# A nanobody against a DUF779 protein from Curtobacterium

The nanobody covers a stretch of β-strands and adjoining loops on a DUF779 domain-containing protein from Curtobacterium. This surface includes an exposed phenylalanine, several glutamates and a loop rich in cysteine and glycine. The complexes described here are modeled, and every binding outcome is a prediction drawn from them rather than a measurement.

Target sequence: MKSIEALRMPRPGERAIVDALADVAQGESTNALRQQAATMLVAANCGCGCGSFNVSLTEPVPAAAAEEVPTLVSSEPAIEVLPVFSPSGRLASVEVTYFLDEARGVPAPGSLMLGPSG

Starting nanobody: QVQLVESGGGSVQAGGSLRLSCAASGSVSSIKAVGWFRQAPGKEREGVAALRVGNGNAYYANSVKGRFTVSLDNAKNTVYLQMNSLKPEDTALYYCAAIVGRYESSRFYRRWDYWGQGTQVTVSA

Here is the predicted structure of the unmutated complex.
């Protein structure tokens, strides 16, 4: 059974991080992810303090291709921001990992750079 | 569900090298990141190096940058830590750790979920 959590508007930091992912996306995924960011709601947050969140897209929006959206990273602190897409190209979650340091929530986009290709 | 076993620790003089291994078994396909942590006697455990599975992105603590290299052998499900230019302050119990499954329908997975038992590295002056 699916539990329907109360959906909420994204916090400014959550919106900003998805906008930053769109800024670095390639091809048609730049515009797609911007449109997804503009209409997204947040369905859940990680309780761990890392800043990760689940996304709900209830509006018709263009699909993004996961391979066109790179990760965002920082080396100090060591952070990775990973967009996770459904098979239909809809953003499902943003995963924030603090590898070597204590988690401090959603990082500021200005502190991040493109991750290496995988 | 995931077991991690470290090996390769030992004693070495300052300036020397060691290579640690961490063999993963169990539900290894669910591993999304691997890492190395260390704890010296009387100190807090600290992160040393980490690697995201898939894209190979590697991260290092400032104290080890340029000296240590983390790598992964996917065929053997084994992660390595190459430690060069070792210093006495690198003396510690070194642990391998793993992050598994980040996403499930409405829940997130915790960060470092699985840990090995540790392997001792001792660096003498």

Residues are numbered sequentially along each chain, without an antibody numbering scheme. At the start, the binder's Ala50, Arg52 and Tyr59 in CDR2 and Trp112 in CDR3 surround target Phe99. Binder Arg52 and Asn55 also engage target Glu80, while CDR3 reaches target Asn54 and Ala92. Each mutant is built on the best design so far and compared with it.

## CDR2 and the surface around target Phe99

The first mutant changes binder Asn57 to Asp, Tyr59 to Glu and Ser105 to Thr, and is predicted to destabilize the complex greatly. Asn57 lay against target Pro116, Tyr59 against Ala78 and Phe99, and Ser105 only grazed Asn54. No reliable pose emerges, but losing a ring and adding negative charge beside an already acidic surface is a plausible cause.

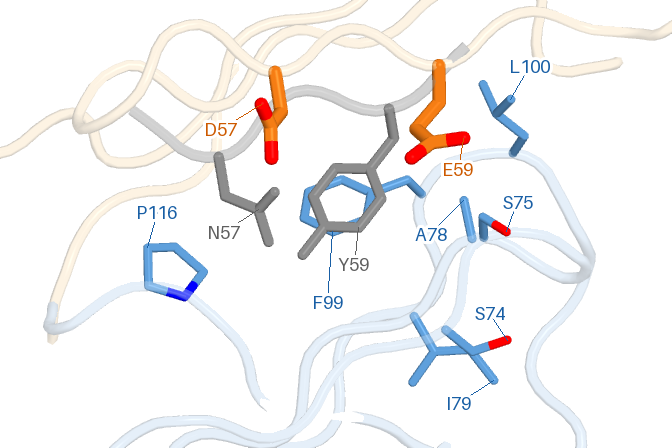
Binder Tyr59 to Glu and Asn57 to Asp near target Ala78, Phe99 and Pro116, with old side chains gray, new ones orange and target residues blue. These views use one predicted model apiece and draw its polar contacts as dashes; the text counts only contacts that most of the models share.

Changing binder Ala50 to Pro, Ser105 to Leu and Phe108 to Tyr is expected to reduce affinity. Ala50 touched target Phe99, and the other two lay by Asn54. The mutant's placement is uncertain. Proline removes a backbone hydrogen-bond donor and might disturb the base of CDR2, though any of the mutations could be responsible.

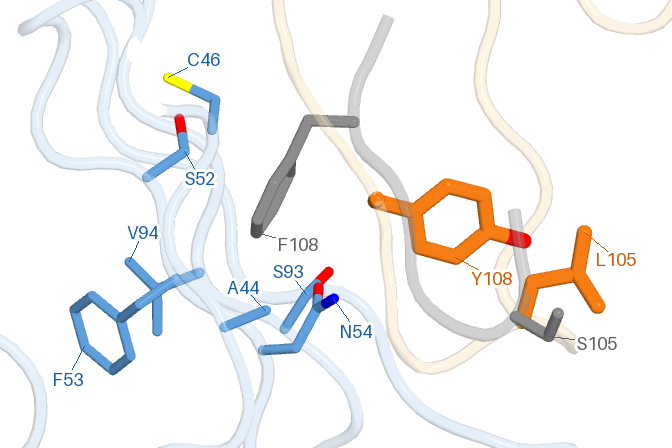
Binder Phe108 to Tyr and Ser105 to Leu near target Cys46, Ser52, Phe53 and Asn54.

On its own, binder Asn57 to Asp is predicted to impair binding. The neutral amide rested on target Pro116, and the model cannot settle on a pose with the acid. Since the two side chains are nearly the same shape, charge is the likely problem, perhaps through repulsion from target Glu80.

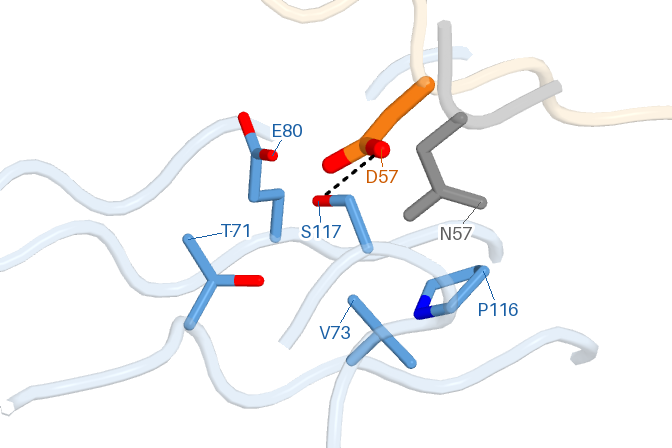
Binder Asn57 to Asp near target Val73, Glu80 and Pro116.

With binder Asn55 to Leu, Tyr59 to Trp and Arg111 to Val, predicted affinity stays about the same. Trp59 keeps target Ala78 and Phe99, extends to Val73, Ser75 and Glu80, and hydrogen-bonds to the Ser74 backbone. Binder Tyr109 also meets target Cys46. However, Leu55 trades a hydrogen bond to Glu80 for contact with Gly118, and Val111 loses arginine's faint touch on the target. Gains and losses may cancel, and the starting design is kept.

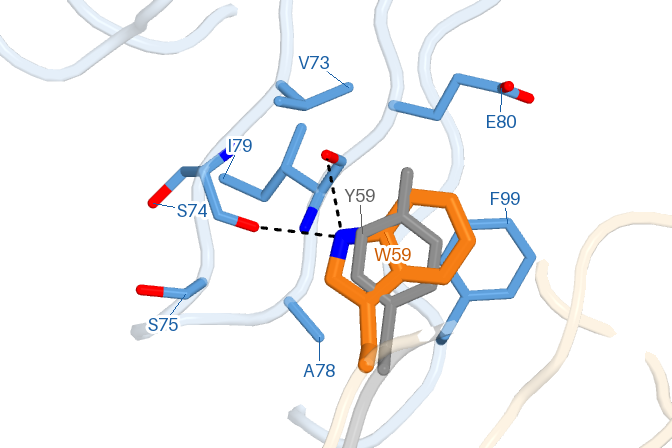
Binder Tyr59 to Trp among target Val73, Ser74, Ala78, Glu80 and Phe99.

## CDR3 at target Asn54 and the rim of Phe99

Together, binder Ser106 to Tyr, Phe108 to Ile and Trp112 to Tyr are predicted to stabilize the complex greatly. Ser106 barely reached the target, whereas Tyr106 hydrogen-bonds through its backbone to target Asn54. Ile108 extends the old Asn54 contact to Ser52 and Phe53. Tyr112 preserves tryptophan's packing on Phe99 and its hydrogen bond to that residue's backbone, and binder Arg110 now meets target Glu95. CDR3 seems to sit more snugly, although no single mutation can take the credit. All three are carried forward.

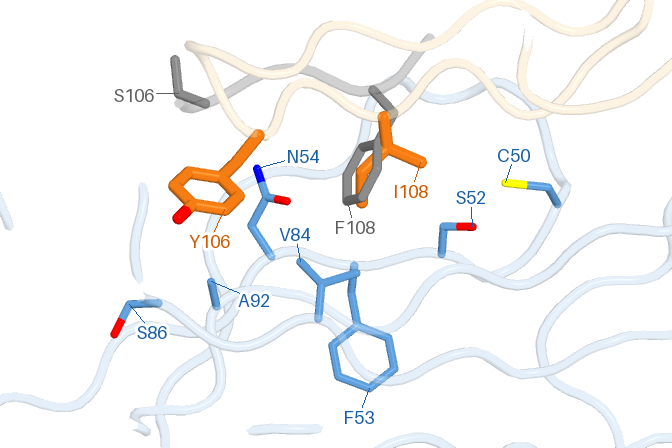
Binder Phe108 to Ile and Ser106 to Tyr near target Ser52, Phe53, Asn54 and Ala92.

A large loss of affinity is expected from binder Tyr59 to Val, Ile99 to Tyr and Tyr106 to Phe. Tyr59 covered target Ala78 and Phe99, Ile99 skimmed Thr97, and Tyr106 bonded to Asn54. The mutant has no dependable pose. Phenylalanine could still make that backbone bond, so suspicion falls more on the short valine or the added bulk at binder position 99.

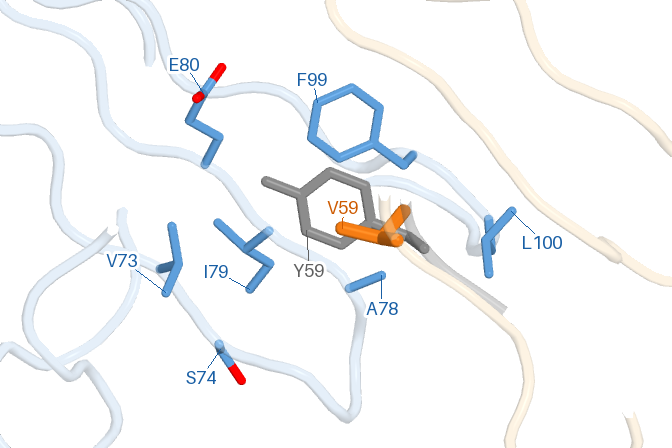
Binder Tyr59 to Val near target Ala78, Glu80 and Phe99.

Binder Ile108 to Leu leaves predicted binding essentially unchanged. Both isomers lie against target Ser52, Phe53 and Asn54, suggesting that this patch accepts either branching pattern at this size. Isoleucine stays in the best design so far.

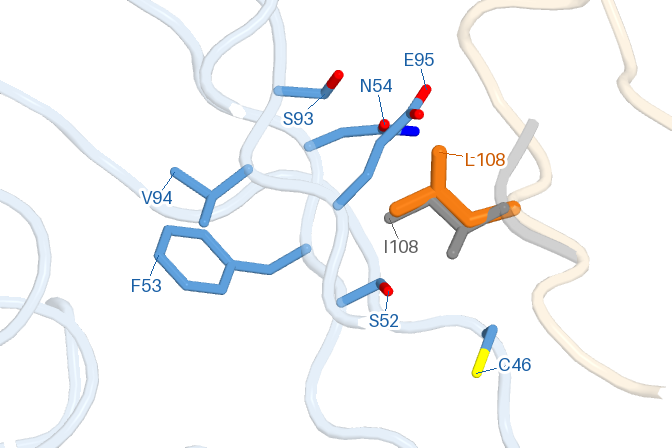
Binder Ile108 to Leu beside target Ser52, Phe53 and Asn54.

## Around target Glu80 and Phe99

Mutating binder Ala33 to Ser in CDR1, along with Ala50 to Pro and Arg52 to His, is predicted to impair binding severely. All three original residues touched target Phe99, and Arg52 formed a salt bridge with Glu80. The new arrangement is unresolved, but histidine is shorter and mostly uncharged, so it would be a poor partner for the glutamate. Serine and proline may also unsettle the packing around the ring.

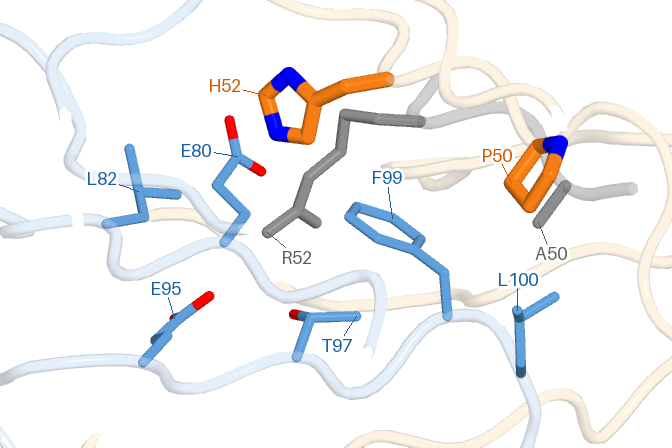
Binder Arg52 to His and Ala50 to Pro near target Glu80 and Phe99.

The combination of binder Asn57 to His, Tyr59 to Leu and Arg111 to Phe is predicted to destabilize the complex sharply. The old side chains contacted target Pro116, the Ala78–Phe99 pair and Cys48, respectively. Without a trustworthy pose, the cause remains open, though this mutant again removes the ring at position 59.

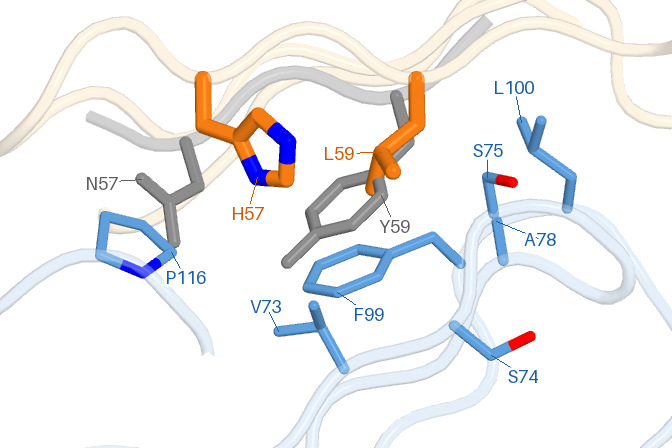
Binder Tyr59 to Leu and Asn57 to His near target Ala78, Phe99 and Pro116.

Affinity is expected to fall with binder Asn55 to Tyr, Tyr59 to Gln and Arg111 to Lys. Tyr55 rests on target Gly118 in place of hydrogen-bonding to Glu80, and Lys111 only brushes Cys48, where arginine packed. Gln59 still reaches Ala78 and Phe99, but probably covers them less well than a flat ring.

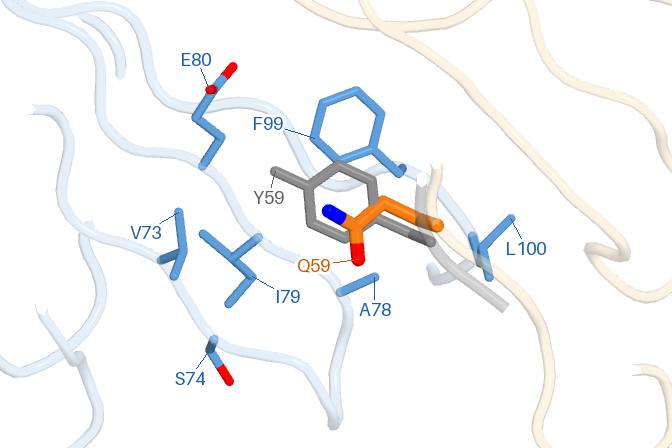
Binder Tyr59 to Gln near target Ala78 and Phe99.

## CDR3 between target Ala92 and the cysteine loop

Binder Ser105 to Pro is predicted to improve binding. Serine made no lasting contact, while proline settles against target Val84 and Ala92. Its nonpolar ring suits these side chains and may also stiffen CDR3. Elsewhere, binder Lys32 gains a salt bridge to target Glu95 and a hydrogen bond to Thr97, and binder Arg52 bonds to the target's Gly118 backbone. Pro105 joins the best design so far.

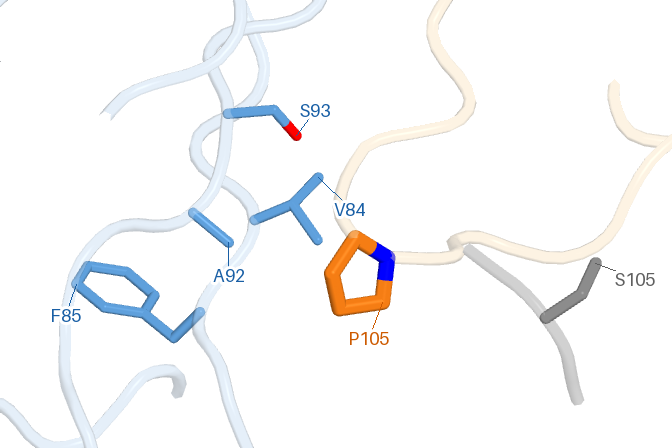
Binder Ser105 to Pro beside target Val84 and Ala92, with the old binder laid onto the new pose.

Changing binder Ile99 to Gly, Tyr106 to Arg and Ile108 to Val is expected to reduce affinity drastically. The pose shifts. Tyr106 had packed on target Asn54 and Ala92, and Ile108 on Asn45, Cys46 and Ser52 through Asn54. Their replacements only skim Met1 and the cysteine loop, and Gly99 loses a faint contact with Thr97. Binder Tyr59 gains a hydrogen bond to target Glu80, but the recently gained bonds from binder Lys32 and Arg52 disappear. Less nonpolar bulk and a more flexible loop may have loosened CDR3.

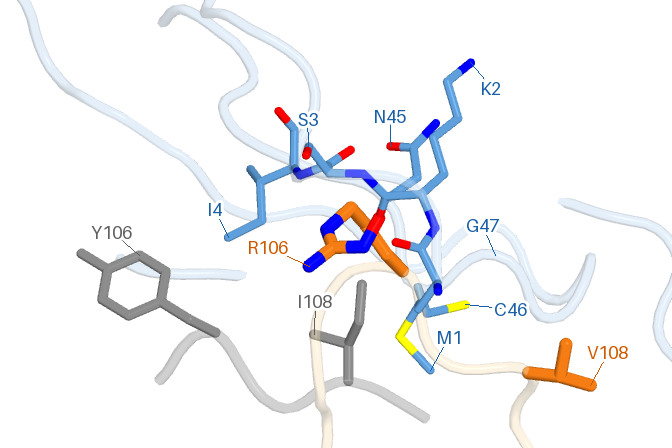
Binder Ile108 to Val and Tyr106 to Arg near target Met1, Asn45 and Cys46, with the old binder laid onto the new pose.

## The target's Pro116 edge and central surface

Binder Arg52 to Leu, Asn57 to Thr and Tyr109 to Leu are together predicted to impair binding. Leu52 still touches target Phe99 but loses the Glu80 salt bridge and the Gly118 hydrogen bond. Thr57 hardly reaches Pro116, and Leu109 leaves Cys46 and Cys48. Binder Lys32 also loses its bonds, and Ala50 its contact with Phe99. New interactions, including a salt bridge from binder Lys65 to target Glu76 and a backbone bond from binder Gly47 to target Leu100, apparently do not compensate.

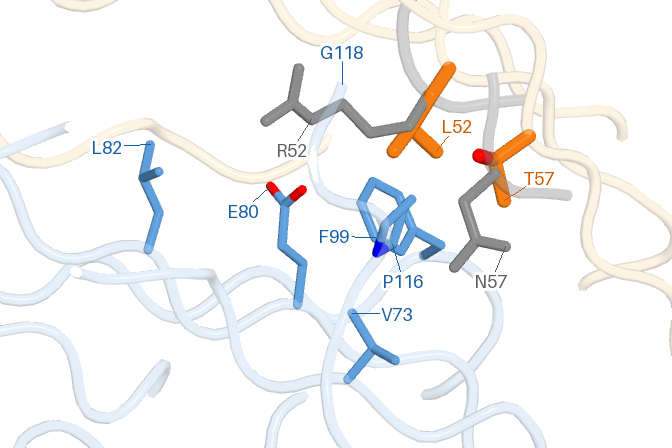
Binder Arg52 to Leu and Asn57 to Thr near target Glu80, Phe99, Pro116 and Gly118.

A mutant with binder Asn57 to Tyr, Gly101 to Lys and Ile108 to Leu is expected to enhance affinity. Tyr57 spans target Val73 as well as Pro116, a nonpolar pair well suited to a ring. Lys101, like the glycine, makes no stable contact. Leu108 keeps Asn45, Cys46 and Asn54, exchanging Ser52 and Phe53 for Ala44. Binder Arg110 gains target Thr97, while binder Tyr106 loses its packing on Asn54 and Ala92. Leucine made little difference earlier, so Tyr57 is a plausible contributor, though it is not tested alone. All three mutations are retained.

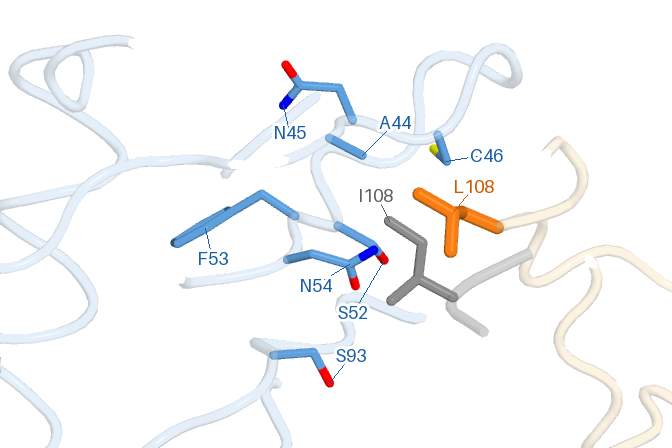
Binder Ile108 to Leu among target Ala44, Asn45, Cys46 and Asn54.

The single mutation of binder Asn55 to Ile is predicted to destabilize the complex severely. Isoleucine keeps the contact with target Pro116 but cannot hydrogen-bond to Glu80, and binder Arg52 loses its bond to target Gly118. Asparagine may help organize this polar cluster. The lost Glu80 bond may not be the whole explanation, since Leu55 was tolerated earlier alongside Trp59 and Val111.

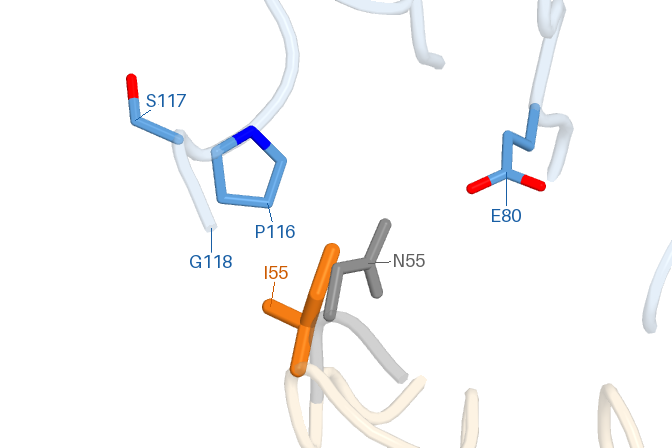
Binder Asn55 to Ile near target Glu80, Pro116 and Gly118.

Finally, binder Ala50 to Tyr, Arg111 to Met and Tyr112 to Glu are predicted to impair binding greatly. Ala50 and Tyr112 flanked target Phe99, with Tyr112 bonded to its backbone, and Arg111 lay on Cys48. No convincing pose is found. A large ring at position 50 could crowd Phe99, while glutamate would put a charge where an aromatic neighbor had been.

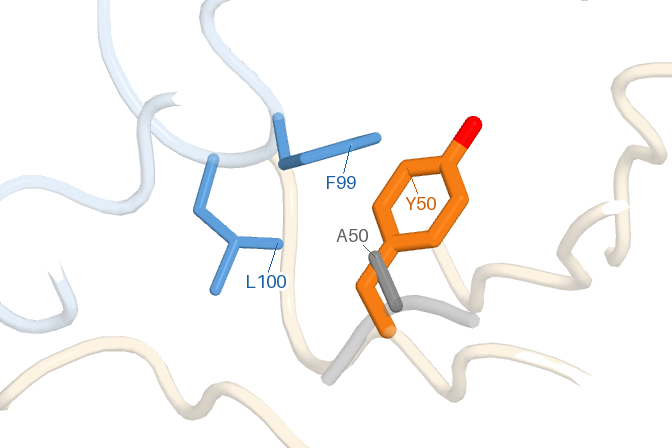
Binder Ala50 to Tyr near target Phe99 and Leu100.

## The whole interface

The best design overall carries Asn57 to Tyr, Gly101 to Lys, Ser105 to Pro, Ser106 to Tyr, Phe108 to Leu and Trp112 to Tyr. Its interface is modeled with confidence, and it is predicted to bind far better than the starting nanobody.

Final nanobody: QVQLVESGGGSVQAGGSLRLSCAASGSVSSIKAVGWFRQAPGKEREGVAALRVGNGYAYYANSVKGRFTVSLDNAKNTVYLQMNSLKPEDTALYYCAAIVKRYEPYRLYRRYDYWGQGTQVTVSA

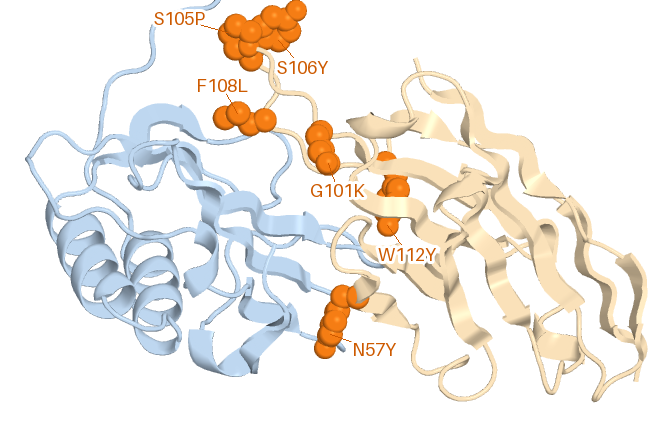
The whole final complex, with the target pale blue, the binder pale orange and side chains that differ from the start as orange spheres.

The predictions favor enclosing target Phe99 with small residues at binder positions 33 and 50 and aromatic rings at 59 and 112. They also favor positive and polar partners for the target's glutamates: binder Arg52, Asn55 and Lys32 at Glu80, and Lys32 and Arg110 at Glu95. Tyrosine at binder position 57 suits target Val73 and Pro116. In CDR3, the favored residues are proline at 105 and leucine or isoleucine at 108, with Tyr109 and Arg111 against target Cys48.

The clearest changes to avoid are aspartate at binder position 57 and isoleucine at 55, each unfavorable on its own in the models. Evidence from combined mutations also argues, less directly, against removing the rings at 59 or 112, replacing Arg52, putting proline or a bulky residue at 50, or shrinking the side chain at 108 to valine.